Target sequence, a CbiX/SirB N-terminal domain-containing protein from a Gammaproteobacteria bacterium: MQSLILIAHGSRRPESNAEIQMVTDALRGRVADRYDYVACSFLEFAQPTIGAAIDDAVRAGRRRITILPYFLASGNHIMKDVPALLDAKKREYPDISIDMKAYIGAAQGMIELLAASV

Starting binder sequence, a 94-residue minibinder: MSELADYVIKLMKEEGSSEEEIAKARRAFERAAEGTKHPEEYAKVFGAIATLLLMYEAVKKLAPEKFAEHFKRQMVLDFNYLFLDLDELEKASQ

In silico complex, binder last:
Amino acid sequence: MQSLILIAHGSRRPESNAEIQMVTDALRGRVADRYDYVACSFLEFAQPTIGAAIDDAVRAGRRRITILPYFLASGNHIMKDVPALLDAKKREYPDISIDMKAYIGAAQGMIELLAASV
Amino acid sequence: MSELADYVIKLMKEEGSSEEEIAKARRAFERAAEGTKHPEEYAKVFGAIATLLLMYEAVKKLAPEKFAEHFKRQMVLDFNYLFLDLDELEKASQ
């Protein structure tokens, strides 16, 4: 089975970061048939960082890691910083598979939501 | 300042954006109105902002209130980074 790590922005407001943990907890039950390790991570302002979350998964024996970017839009800094971090981790752990999904804002379900509202 | 600028900044204040993040937003709207040396990148960023605002209106109509609040918080976090991108683009071109 695979590991799933959400990446969120992080916020100076702890309640926003707590919401990301609640999303992660709810998702864990819904994807349990495919992922038996589900965690969240943050770009800024909260722990764990993306790198630390990958380190934790590897220390827990995980060898197949899927990254889900929990962003509504993609900016240049996020699209550069996240890939660079993942590339560094792939070099650090050459035997570990790390793969990134499209960000949530690009998901088909988001398109269906927009279509239903017009 | 435009109605769009006022609305975006209001949302940013409500969700706790810093004074520096709000200042970046004000500069971006001002430069968009007065002219920029980077019209393509401004169009991309303001297009993304408009798309997010449309998504937010849909979410408010179709989803539970708590999810709409969650969406708003995540949307404002995206705004902070989008305006940072423009601010850094301007600094690099000085």

The target site includes loops carrying His9 to Arg13, Glu44 and Tyr70 to Gly75, along with helical residues such as Glu19, Asn76, His77, Met110, Leu113 and Leu114. The binder faces it mainly with helices 3 and 4. All structures and binding outcomes here come from computation, not experiment. Each trial mutates the parent, the best binder so far.

## Trial 1

How does E15S/L77F/D85N compare with the starting binder?

Prediction: It scores far below, and no reliable complex is modelled. In the parent, Glu15 forms a salt bridge with target Arg13, Leu77 rests against target His9 and Ser11, and Asp85 hydrogen-bonds to the backbone of target Asn76. The mutations remove two negative charges and enlarge a contact residue, but their effects cannot be separated. The parent stays.

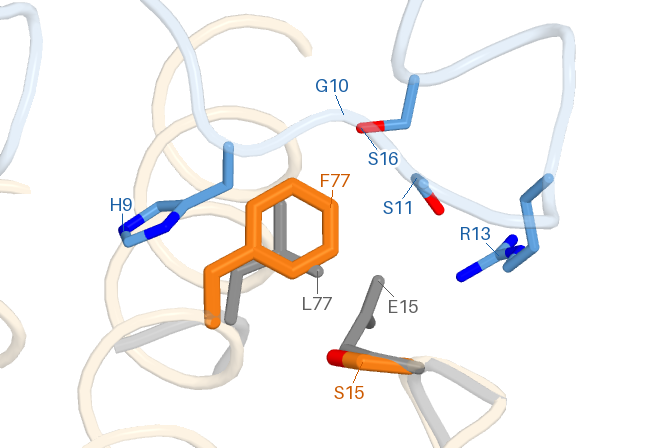
L77F and E15S laid onto the parent's pose near target His9, Ser11 and Arg13, with old side chains gray, new ones orange and target residues blue. Throughout, dashed lines are the polar contacts of just the one model drawn; the text counts only contacts that most of the models share.

## Trial 2

What does A48Q, in helix 3, do?

Prediction: Computed binding goes up. Ala48 makes no lasting contact, whereas Gln48 reaches target Ala73 and Ser74 and hydrogen-bonds to the Ser74 backbone. A longer, polar side chain apparently makes use of an available backbone group. Binder Leu82 also gains contact with target Ala73, and binder Asp85 adds a hydrogen bond to target Asn76. This variant becomes the parent.

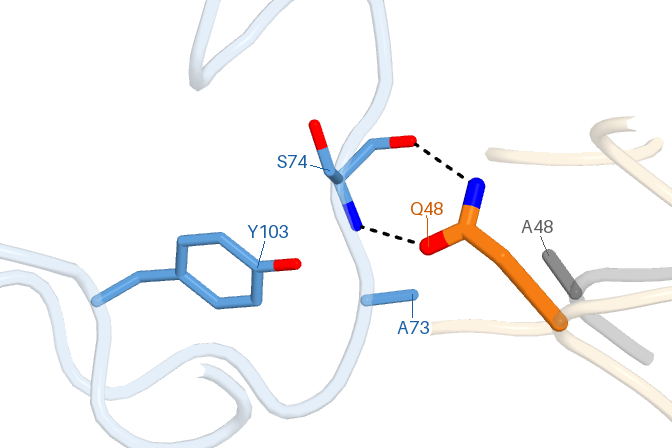
A48Q beside target Ala73, Ser74 and Tyr103.

## Trial 3

What follows from E21R/F71L/M75K?

Prediction: Affinity is expected to fall sharply, with no dependable binding pose. Glu21 in the parent's helix 2 pairs with target Arg12, so arginine here could turn attraction into repulsion. The variant also shrinks Phe71, which lies against target Leu72 and Met110, and puts a charge at position 75, near target Leu72. Any of these could contribute, and none is kept.

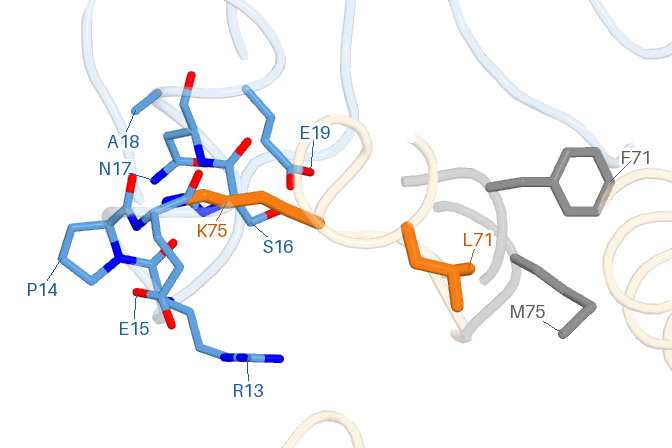
F71L and M75K laid onto the parent's pose, with target Arg13 through Glu19 drawn.

## Trial 4

How does Y81D, in helix 4, fare?

Prediction: It is inferior by the score. Binder Tyr81 sits against target His9 and His77 and hydrogen-bonds to target Glu44. Aspartate hydrogen-bonds to both histidines but loses the link to Glu44. The new bonds seemingly do not compensate for losing the ring and bringing a negative charge toward a glutamate. Tyr81 stays.

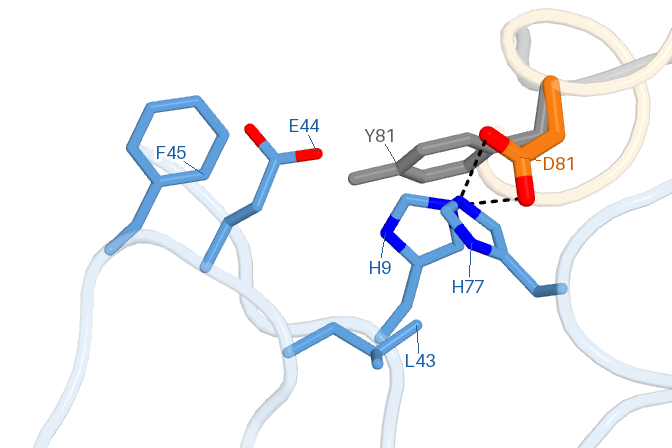
Y81D among target His9, Glu44 and His77.

## Trial 5

What is the effect of Q74A?

Prediction: Computed binding drops steeply, and the binder can no longer be placed with confidence. Gln74, in the binder's helix 4, nestles against target Tyr70 and Leu72. Alanine probably leaves a gap there, a reminder that a polar side chain can matter for the space it fills. Gln74 is retained.

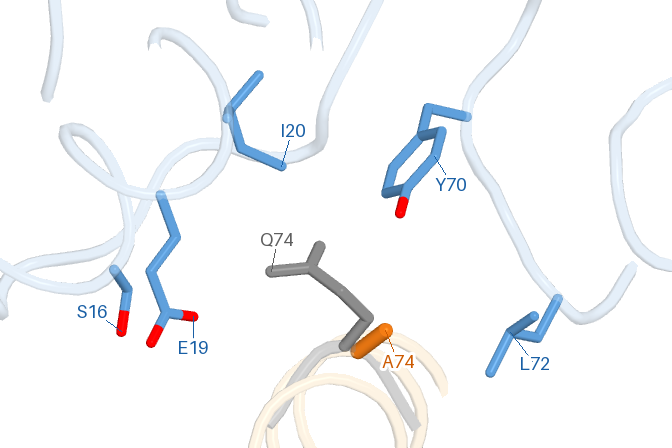
Q74A near target Glu19, Tyr70 and Leu72.

## Trial 6

Where does M55R, in helix 3, land?

Prediction: It scores about level with the parent. Binder Met55 touches target Met110 and Leu114. Arginine's long stem contacts target Met110 and Ile111, and the residue hydrogen-bonds to the backbone of target Gly105. Meanwhile, binder Phe71 loses contact with target Met110. Gains and losses may cancel, and the parent stands.

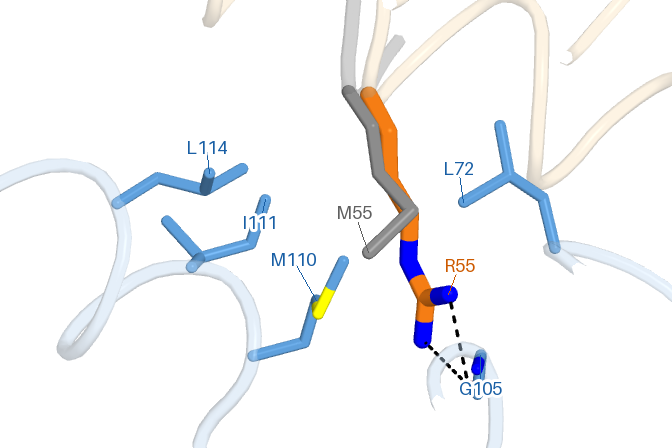
M55R with target Gly105, Met110, Ile111 and Leu114.

## Trial 7

What happens with A58H, also in helix 3?

Prediction: Expected affinity is essentially unchanged. Binder Ala58 only grazes target Leu113 and Ser117, while the larger histidine settles against Ser117. However, binder Phe71 and Arg73 lose packing with target Met110 and Glu19, respectively. There seems to be room here, but filling it this way brings no net benefit. Ala58 remains.

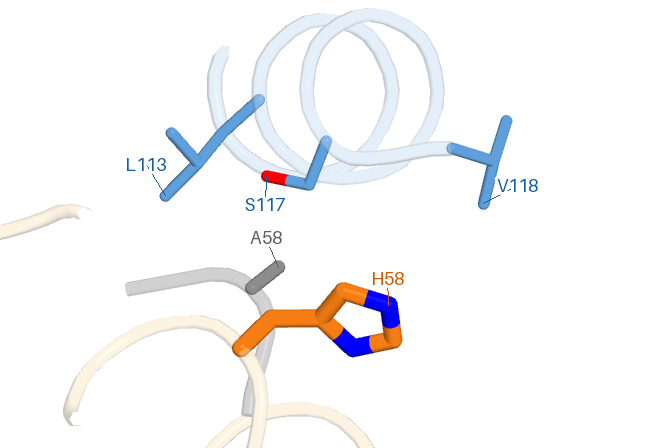
A58H next to target Leu113 and Ser117.

## Trial 8

How does E15R, in helix 1, compare?

Prediction: This mutation is expected to reduce affinity. Binder Glu15 holds target Arg13 through a salt bridge and a backbone hydrogen bond, whereas Arg15 merely brushes it. Binder Leu62 and Tyr81 gain packing with target Leu113 and Glu44, but that apparently cannot offset swapping a complementary charge for a like one. Glu15 stays.

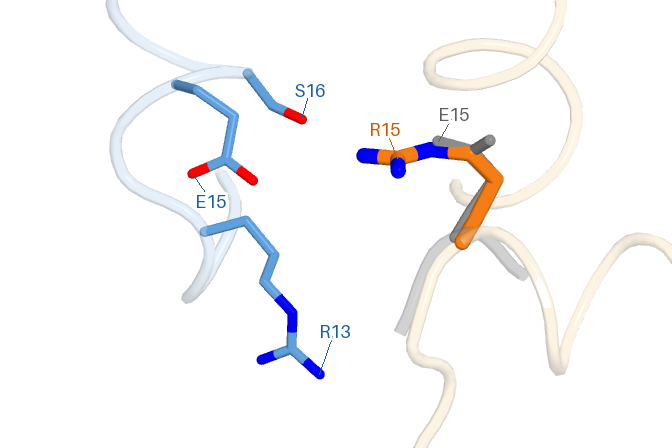
E15R facing target Arg13.

## Trial 9

What does L77K do in helix 4?

Prediction: Computed binding goes down. Lysine keeps leucine's contacts with target His9 and Ser11 and adds a hydrogen bond to the backbone of target Gly10. Yet binder Glu15 loses both its bonds to target Arg13. A positive charge may sit poorly beside this arginine-bearing loop, where nonpolar leucine seems better suited. The mutation is dropped.

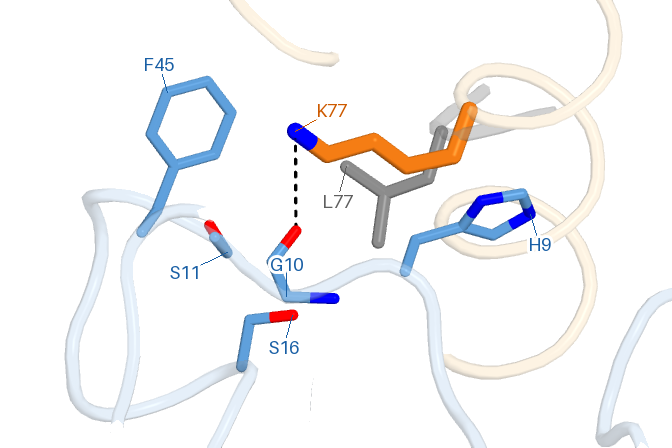
L77K beside target His9, Gly10 and Ser11.

## Trial 10

What is the outcome of Q48K/F71L/M75Q?

Prediction: The variant scores below the parent. Binder Lys48 hydrogen-bonds to target Ser74 but lacks glutamine's packing against Ala73 and Ser74. Binder Leu71 keeps target Leu72 but no longer reaches Met110, and Gln75, like methionine, scarcely meets the target. Around target Ala73, binder Leu52 gains contact and Leu82 loses it. Thinner packing is a plausible cause, though no single mutation can be blamed. The parent stays.

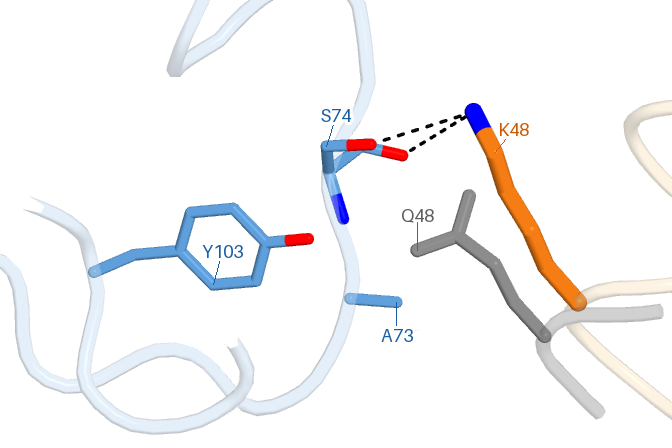
Q48K near target Ala73, Ser74 and Tyr103.

## Trial 11

How does L82F, in helix 4, perform?

Prediction: It is far inferior by the score. Both leucine and phenylalanine contact target Ala73, but with the ring present, binder Gln48 loses its packing against target Ala73 and Ser74. Binder Asp78 also loses packing with target His9. The extra bulk probably crowds a closely fitted region, so Leu82 is kept.

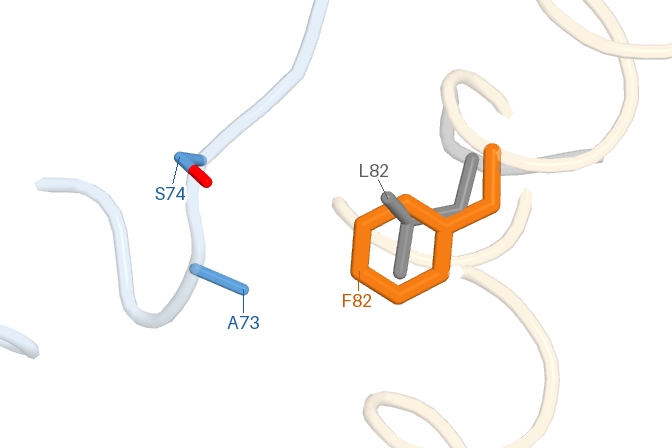
L82F against target Ala73 and Ser74.

## Trial 12

What comes of L52Y, in helix 3?

Prediction: Computed binding falls a long way, leaving no trustworthy model of the complex. Binder Leu52 makes a hydrophobic contact with target Leu72. Tyrosine is larger, more rigid and tipped with a hydroxyl, so it may not fit this nonpolar spot. Leu52 remains.

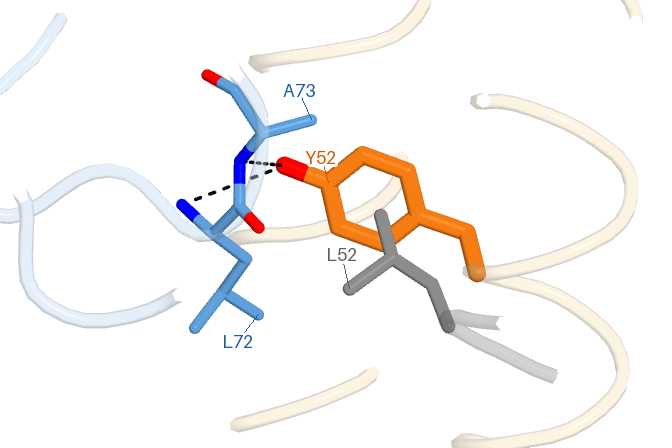
L52Y beside target Leu72 and Ala73.

## Trial 13

How does S18A/A58T/F71A fare?

Prediction: It scores far below the parent. Binder loop position 18 stays marginal to target Arg12, and Thr58 gains contact with target Ser117. Ala71 gives up the ring's packing against target Leu72 and Met110. Binder Gln48 also loses its packing, and Asp85 a hydrogen bond to target Asn76. Removing the ring is the likeliest cause, although it is not tested alone. None is carried forward.

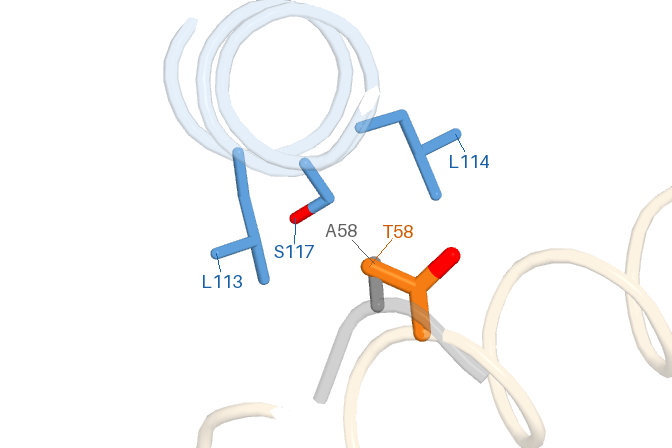
A58T near target Leu113, Leu114 and Ser117.

## Trial 14

What does L53P do in helix 3?

Prediction: It is expected to enhance affinity. Neither leucine nor proline at this position makes sustained contact with the target, so direct contacts do not explain the gain. Elsewhere, binder His70 and Tyr81 gain packing with target Val23 and Glu44, while binder Asp78 loses packing with target His9. Proline usually disturbs helices, and might here shift how the binder sits. This variant becomes the parent.

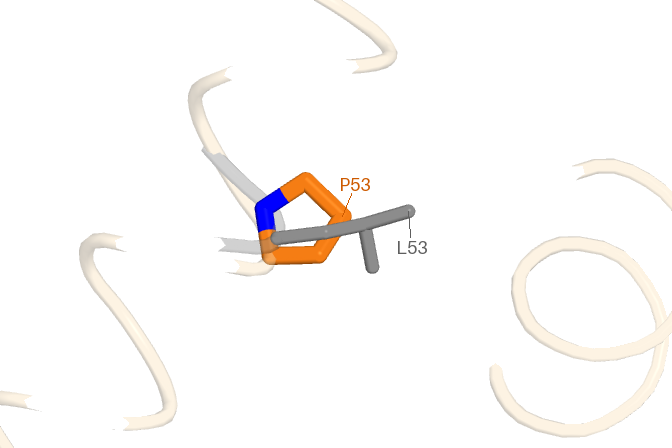
L53P, with no target residue close enough to be drawn.

## Trial 15

What is the effect of M55L?

Prediction: Computed binding holds about steady. Binder Leu55 lies against target Met110 and Leu114, just as methionine does. One medium-sized hydrophobic side chain appears to serve as well as the other on this nonpolar patch. The parent keeps Met55.

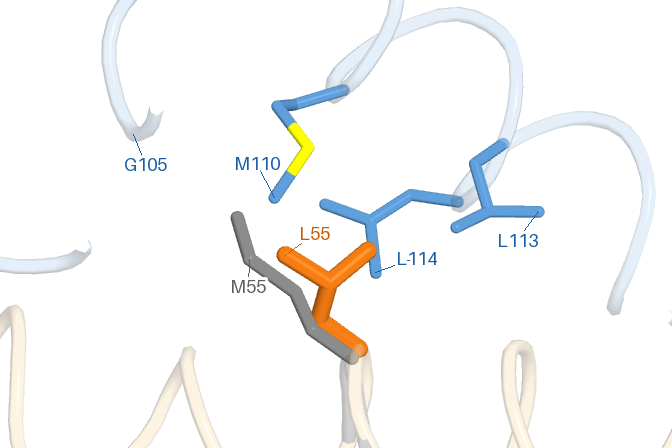
M55L with target Met110, Leu113 and Leu114.

## Trial 16

How does M1P/S18T/M55L compare?

Prediction: It is superior by the score. Binder Pro1, like the methionine it replaces, has no stable target contact, while Thr18 newly skims target Arg12. Leu55 now reaches target Leu113 as well as Met110 and Leu114. Binder Ala58 loses contact with target Leu113, and binder Asp78 regains packing with target His9. Because M55L alone changes little, the gain seems to need one or both loop mutations, though the contacts do not show why. All three pass into the new parent.

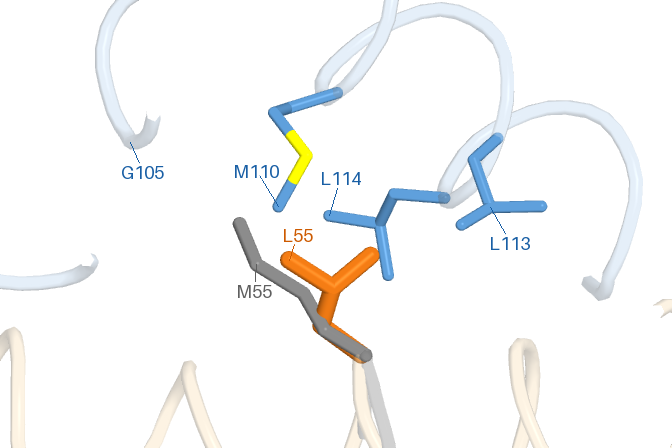
M55L, as part of M1P/S18T/M55L, with target Met110, Leu113 and Leu114.

## Trial 17

What happens with L77N?

Prediction: Expected affinity declines. Asparagine hydrogen-bonds to the backbone of target Gly10 but gives up leucine's contact with target His9. Binder Asp78 also loses packing with that histidine, while binder Arg73 gains packing with target Glu19. As with lysine, a bond to Gly10 does not seem to repay replacing a nonpolar residue. Leu77 stays.

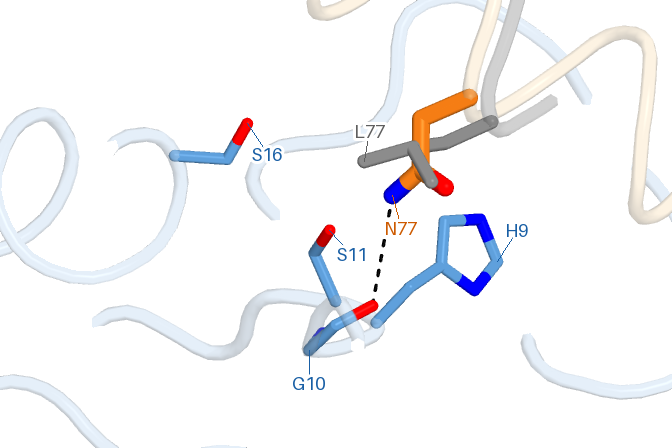
L77N beside target His9, Gly10 and Ser11.

## The resulting design

The best design is the trial 16 variant, which carries M1P/S18T/A48Q/L53P/M55L. It scores far above the starting binder, and its interface is modelled with confidence.

Final binder sequence: PSELADYVIKLMKEEGSTEEEIAKARRAFERAAEGTKHPEEYAKVFGQIATLPLLYEAVKKLAPEKFAEHFKRQMVLDFNYLFLDLDELEKASQ

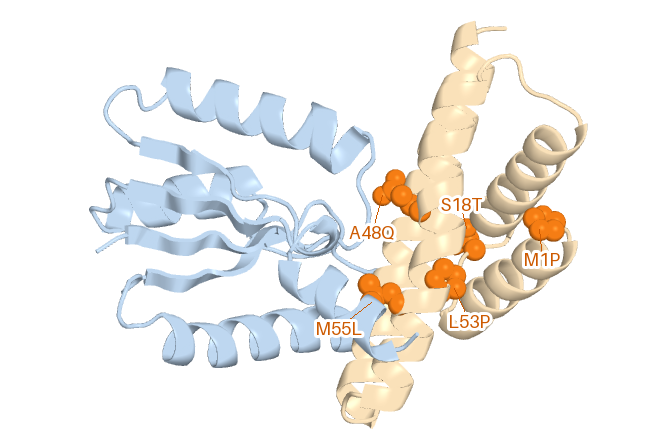
The whole final complex, with the target pale blue, the binder pale orange and side chains that differ from the start as orange spheres.

## What this target wants

The predictions favor a closely fitted core around target Leu72 and Ala73, with leucines at binder positions 52 and 82 and, on less direct evidence, phenylalanine at 71. Binder Gln74 supplies bulk against target Tyr70, and Gln48 reaches the backbone of target Ser74. Binder Leu55 and Leu62 cover the hydrophobic helix bearing target Met110, Leu113 and Leu114, with position 55 also accepting methionine or arginine.

Around target His9, the models prefer nonpolar Leu77 and aromatic Tyr81, which also bonds to target Glu44. Acidic binder residues at 15 and 21 complement target Arg13 and Arg12. The modelled interface also relies on binder His70 and Arg73 at target Glu19, Asp78 at target His9 and Asp85 at target Asn76, though none is mutated alone. Pro53 helps the score without a steady contact of its own.

The predictions argue against aromatic rings at binder positions 52 and 82, short side chains at 74 and 81, positive charge at 15, and lysine or asparagine at 77. At both 77 and 81, new hydrogen bonds come with lower computed binding, so they are worth seeking mainly where existing contacts survive, as with A48Q.